Redesigning a Minibinder for a Phage Protein

A phenylalanine, its aromatic ring carried on a loop among polar and charged neighbours, was the most distinctive residue of this site on a phage protein. The site also included strands bearing aspartates and a tyrosine, and a helix bearing an isoleucine. Facing it was a helical minibinder of 94 residues.

The target sequence: MANEIVKNTESYILVQVNEKEEEAVLDNDFRGQFYPTNNVNIATKFDDLDKVKALASRLNSLNELNYEFGIISEKVTVKPVKLTTLLEYVEEATETDAE

The starting binder: SMIKAAIEDLMYLVHRVIAANGDVANHRLFKPLQNEYVVVRDAGGDEAKLISIGERLLVIARRALRANGPNMSPANRRRYKAAYDRLERLLRQA

Every structure and every effect described here was computed, and none was measured. Each round mutated the best binder so far, called the incumbent, and compared the result with it.

Round 1 tried Glu8→Asp + Gln34→Met. Glu8, on the binder's first helix, touched target Phe30 and formed a salt bridge with Arg31. Gln34, on the second helix, lay against target Asp29 and Phe30 and hydrogen-bonded to the Phe30 backbone. The mutations were predicted to leave affinity about the same, and the incumbent stayed. Both new residues kept the packing, but the salt bridge and hydrogen bond disappeared, suggesting that neither was essential.

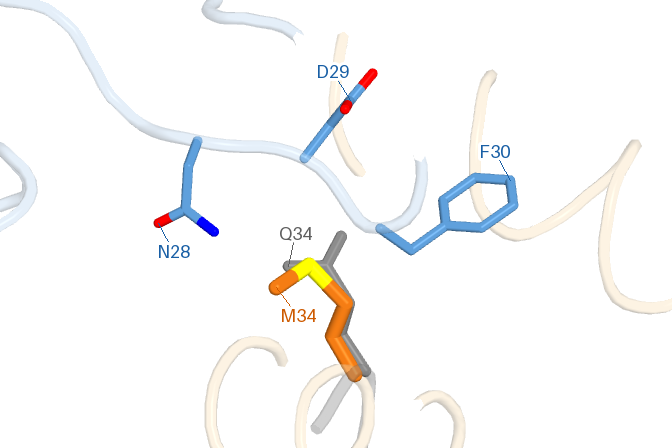
Gln34→Met, with the old side chain in gray, the new one in orange, and target Asn28, Asp29 and Phe30 in blue. These views use one predicted model apiece and draw its polar contacts as dashes; the text counts only contacts that most of the models share.

Round 2 tried Met11→Leu + Asp23→Val. Met11 rested against target Phe30, while Asp23, in the loop between the first two helices, had no stable contact. The pair likely made a far looser binder and was dropped. The variant could not be placed reliably on the target. Branched leucine may have fitted the ring less well than flexible methionine, but neither mutation was tested alone.

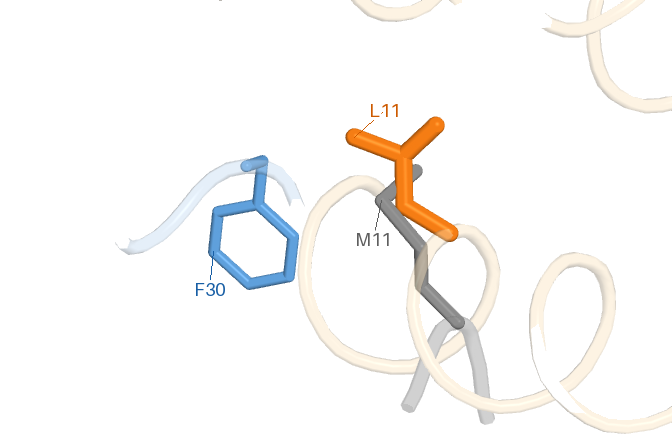
Met11→Leu beside target Phe30.

Round 3 brought Ala25→Pro + Gln34→Glu, both in the second helix. Ala25 had no lasting partner, and Gln34 met target Asp29 and Phe30. Variant versus incumbent: they were expected to bind about equally, so nothing was carried forward. Glutamate preserved glutamine's contacts, and proline added none. Elsewhere, binder His15 gained packing against target Asp27, while binder Lys31 lost its salt bridge to Asp27 and its hydrogen bond to the Asn28 side chain, apparently at little net cost.

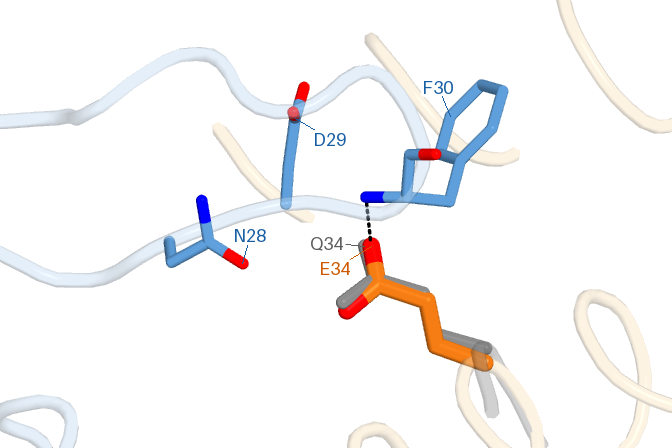
Gln34→Glu with target Asn28, Asp29 and Phe30.

Round 4 tested Lys31→Leu. This second-helix lysine formed a salt bridge with target Asp27 and hydrogen-bonded to the backbone and side chain of Asn28. Relative to the incumbent, predicted binding deteriorated, and lysine stayed. No dependable arrangement of the complex emerged. A leucine side chain cannot donate hydrogen bonds, so it probably suited this polar strand poorly.

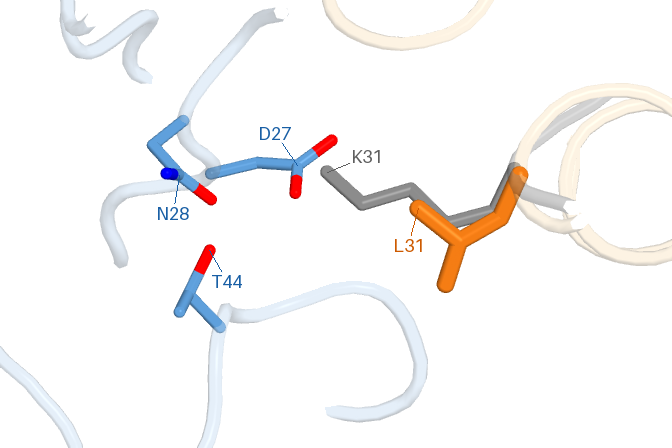
Lys31→Leu with target Asp27, Asn28 and Thr44.

Round 5 tested Asp23→Leu, at the loop position that lacked a steady target contact. In this variant, the modelled bond with the target was stronger than in the incumbent, and it became the new incumbent. Leucine made no steady contact either, so the contacts did not explain the gain.

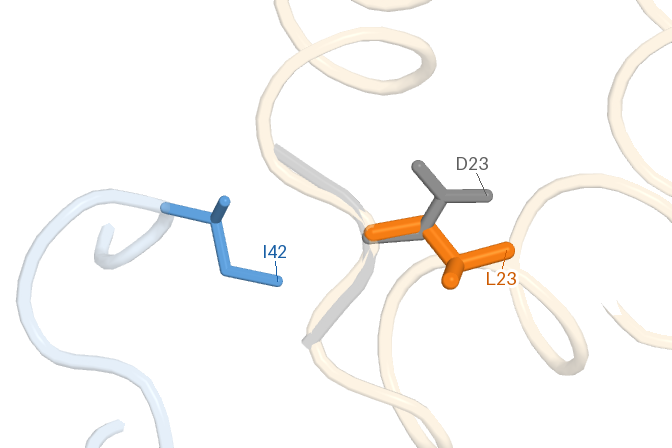
Asp23→Leu shown with target Ile42.

Round 6 tried Arg16→Leu + Ala20→Asp, at two first-helix positions that both leaned on target Tyr35. The result was likely a poorer binder than the incumbent and was set aside. Leu16 still reached the tyrosine, and binder Tyr12 gained contact with it, but Asp20 touched nothing consistently. Binder Ala19, Gly22 and Val24 lost contacts with target Tyr35, Asn39 and Ile42, respectively. Together, the mutations may have shifted this end of the binder.

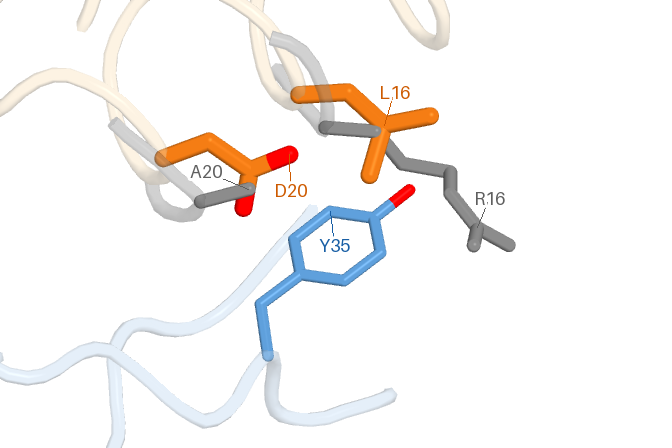
Arg16→Leu + Ala20→Asp beside target Tyr35.

Round 7 tested Gly22→Leu, at a loop residue whose backbone hydrogen-bonded to target Asn39. The mutation was predicted to compromise affinity severely, and glycine was kept. The binder's position became uncertain. Glycine permits backbone angles that other residues resist, so leucine may have distorted the turn or simply lacked room.

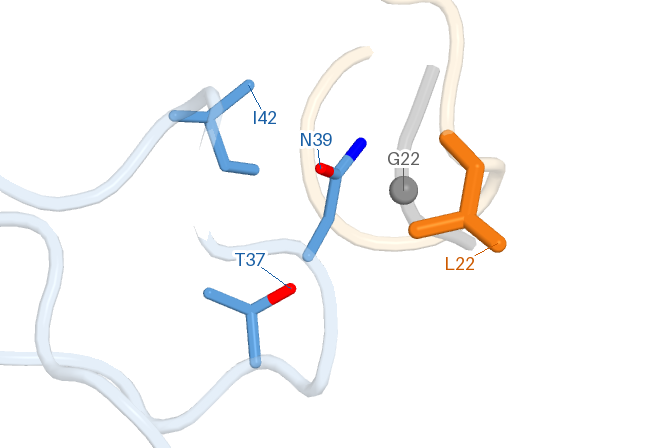
Gly22→Leu with target Thr37, Asn39 and Ile42.

Round 8 combined Ala19→Gln + Gln34→Glu. Ala19, late in the first helix, touched target Tyr35 and made a backbone hydrogen bond to Thr37. Gln34 lay against target Asp29 and Phe30 and, in this incumbent, bonded to the backbones of Asn28 and Phe30. The pair likely made a tighter binder, and both were carried forward alongside Leu23.

Gln19 kept alanine's contacts and also reached target Asp27, packing against it and hydrogen-bonding to its side chain and backbone. Glu34 retained all but the Asn28 bond, and binder Ala20 left Tyr35. A long amide able to reach the polar strand offered a plausible explanation, although Gln19 was never introduced alone.

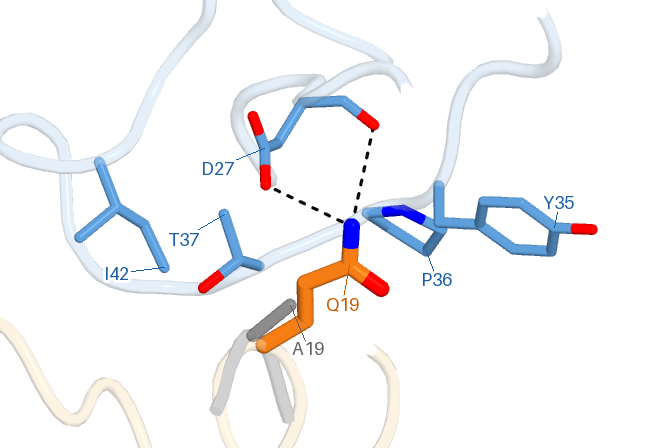
Ala19→Gln with target Asp27, Tyr35 and Thr37.

Round 9 tried Arg16→Leu + Lys31→Asn. Arg16 now formed a salt bridge with target Asp29 besides touching Tyr35, and Lys31 hydrogen-bonded to target Asn28. Set against the incumbent, the variant was computed to bind far more weakly and was discarded. It had no well-defined placement. Removing two long, positive side chains opposite an acidic strand probably hurt, though their shares could not be separated.

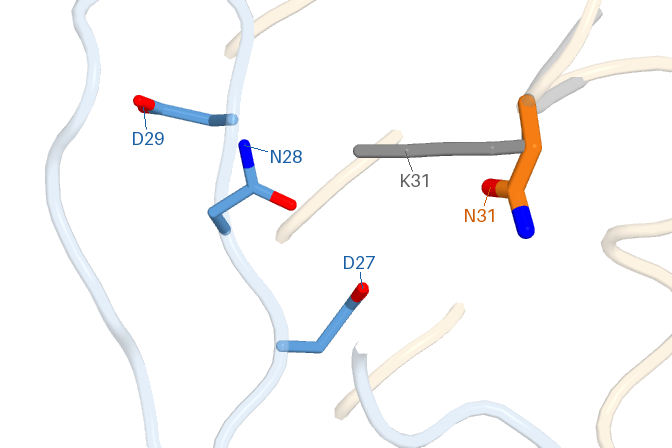
Lys31→Asn, laid onto the earlier design's pose, with target Asp27, Asn28 and Asp29.

Round 10 tested Arg16→Asn alone, replacing the same partner of target Asp29 and Tyr35. Relative to the incumbent, predicted binding deteriorated sharply, so arginine remained. No new contacts could be assigned with confidence. Short, neutral asparagine presumably lacked both the reach to lie along the ring and the charge to complement the aspartate.

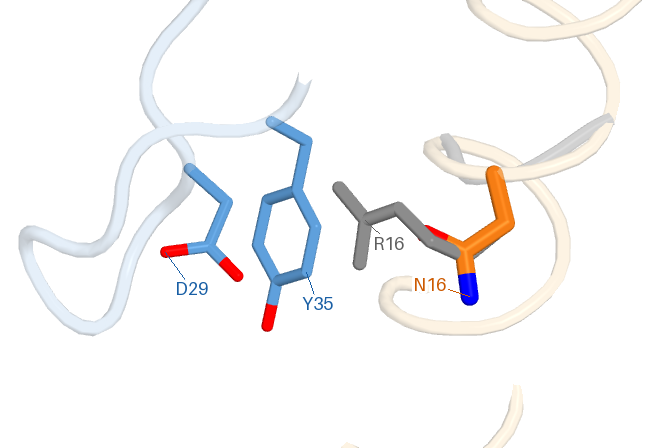
Arg16→Asn, laid onto the earlier design's pose, with target Asp29 and Tyr35.

Round 11 brought His15→Glu + Lys81→Glu. His15, on the first helix, hydrogen-bonded to target Asp27 and touched Asp29, whereas Lys81, on the fourth, had no regular contact. In this variant, the modelled association was much weaker than in the incumbent, and it was rejected. The complex had no reliable geometry. Repulsion between Glu15 and the aspartates was a reasonable suspicion, but the charge reversal at position 81 could also have contributed.

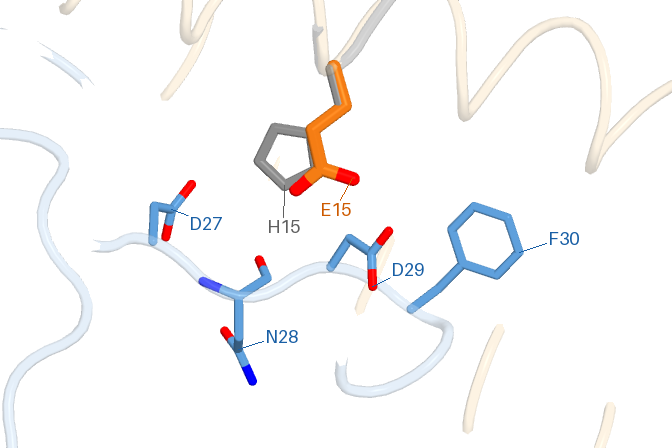
His15→Glu with target Asp27, Asn28, Asp29 and Phe30.

Round 12 tried Arg16→Leu + His27→Ser. Arg16 engaged target Asp29 and Tyr35, while the binder's second-helix His27 hydrogen-bonded to target Asp27 and nestled against both it and Ile42. This was likely a far poorer binder, and the incumbent held. The variant found no convincing position. Serine was probably too small to span the histidine's partners, but the loss of arginine could equally have accounted for the result.

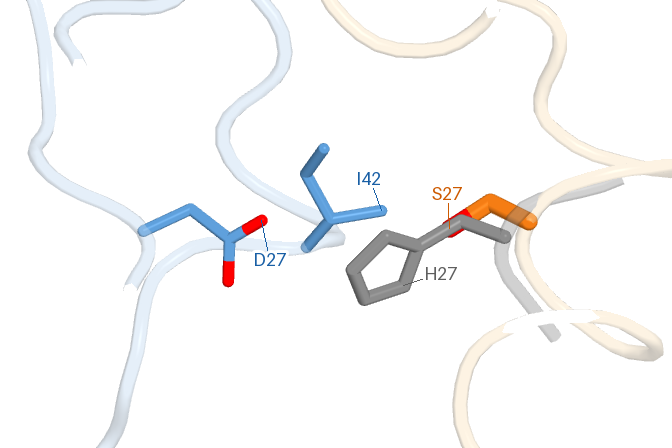
Binder His27→Ser with target Asp27 and Ile42.

Round 13 tested Gln19→Met + Glu34→Arg. Gln19 contacted target Asp27, Tyr35 and Thr37, and Glu34 contacted target Asp29 and Phe30. The mutations were predicted to compromise affinity greatly, and neither was kept. The new interface remained unresolved. Methionine lacks the amide that bonded to Asp27, and arginine brought extra bulk and the opposite charge, so either might have been responsible.

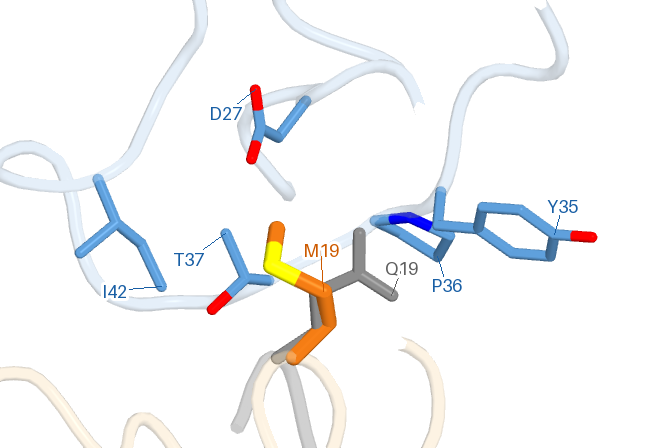
Gln19→Met with target Asp27, Tyr35 and Thr37.

Round 14 combined Arg16→Asn + Arg41→Gln. Arg16 still met target Asp29 and Tyr35, and Arg41, on the second helix, hydrogen-bonded to the backbone of target Phe30. The pair likely made a much looser binder and was dropped. No trustworthy binding arrangement appeared. Because Arg16→Asn had been very costly alone, this round said little about Arg41.

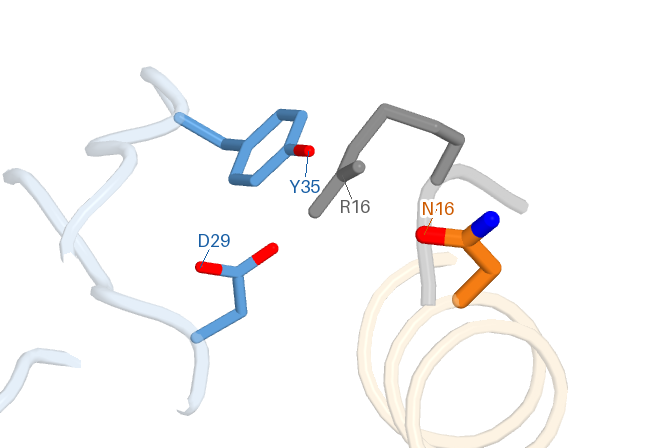
Arg16→Asn beside target Asp29 and Tyr35.

Round 15 tried Leu23→Asp + Val24→Glu. Leu23 had no steady partner, and Val24, at the start of the second helix, sat against target Asn41 and Ile42. Variant versus incumbent: the variant was expected to bind more tightly, and it took over. The restored Asp23 still made no stable contact, while Glu24 kept valine's packing and added a hydrogen bond to Asn41. A carbon stem with a polar tip may have suited this mixed patch, although the two mutations were not separated. Evidently the design could do without Leu23.

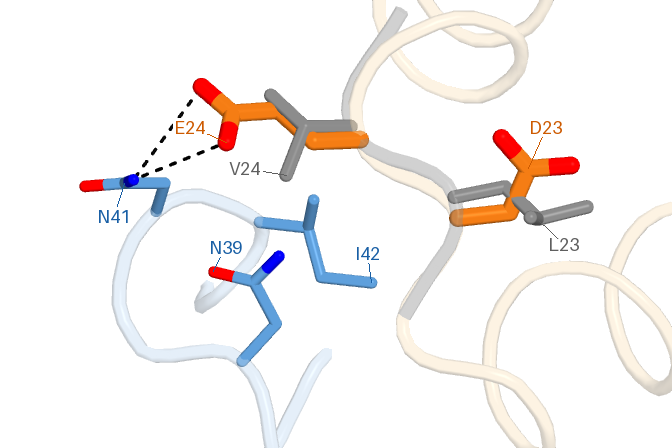
Leu23→Asp + Val24→Glu with target Asn39, Asn41 and Ile42.

Round 16 brought Arg16→Leu + Glu34→Asp. In this incumbent, Arg16 touched only target Tyr35, while Glu34 lay against target Asp29 and Phe30 and bonded to the Phe30 backbone. Predicted binding deteriorated steeply, and the incumbent stayed. Leu16 kept the tyrosine contact and binder Lys31 regained its salt bridge to target Asp27, but Asp34 retained only the Phe30 packing. The shorter reach at position 34, the lost positive charge at position 16, or both may have been to blame.

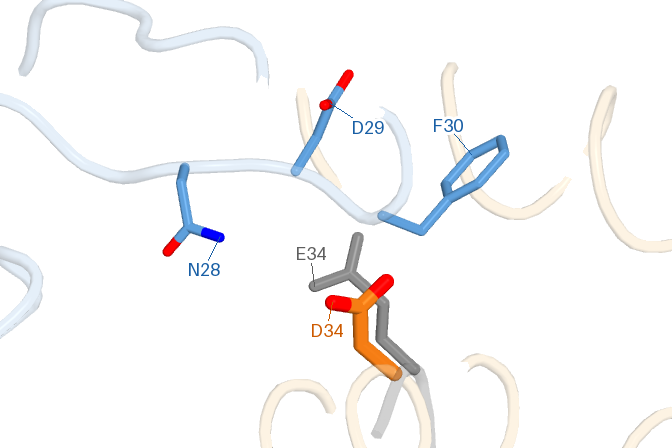
Glu34→Asp with target Asn28, Asp29 and Phe30.

Round 17 tested His15→Glu alone, replacing the histidine that bonded to target Asp27 and rested on Asp29. In this variant, the computed bond with the target was far weaker than in the incumbent, and histidine was retained. The binder could not be positioned with any certainty. This mutation thus did harm without Lys81→Glu, probably by exchanging a hydrogen-bond donor for a negative charge beside the aspartates.

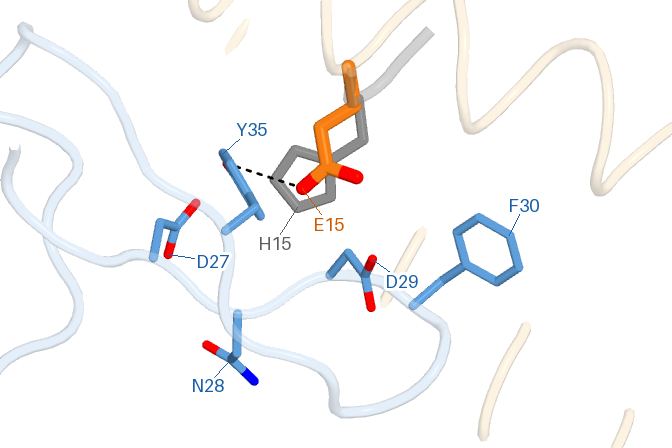
His15→Glu with target Asp27, Asn28, Asp29, Phe30 and Tyr35.

The best design overall was the one from round 15. It differed from the start by Ala19→Gln + Val24→Glu + Gln34→Glu and was predicted to bind far better, with a confidently modelled interface.

Its sequence: SMIKAAIEDLMYLVHRVIQANGDEANHRLFKPLENEYVVVRDAGGDEAKLISIGERLLVIARRALRANGPNMSPANRRRYKAAYDRLERLLRQA

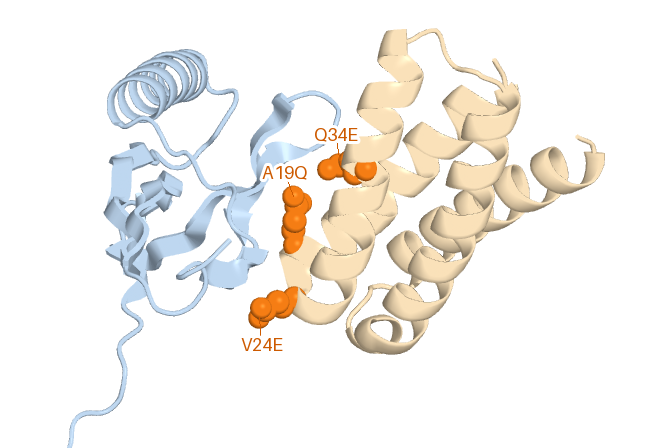
The whole final complex, with the target in pale blue, the binder in pale orange, and side chains that differ from the start as orange spheres.

What, then, did this target want? The predictions favored hydrogen-bond donors facing its acidic strand: binder His15, Gln19 and His27 around target Asp27, and binder Lys31 at the backbone of target Asn28. They also favored a long, positive side chain at binder position 16, against target Tyr35. Every variant lacking that arginine fared worse, although only asparagine was tried alone.

On one flank, the favored design surrounded target Phe30 with binder Glu8, Met11, Glu34 and Val38, while Arg41 bonded to its backbone. Glutamine, methionine and glutamate all appeared acceptable at position 34, each long enough to touch target Asp29 as well. On the other flank, the predictions favored binder Gly22 in the turn by target Asn39, and a design whose Glu24 combined packing with hydrogen bonding at the helix bearing target Asn41 and Ile42.

The clearest things to avoid in the binder were an acid at position 15, a short neutral residue at 16, bulk at 22 and a hydrophobic replacement at 31. Leu11, Asp20, Met19, Ser27, and aspartate or arginine at 34 appeared only in unfavorable pairs, so the predictions counselled caution with them without singling any out.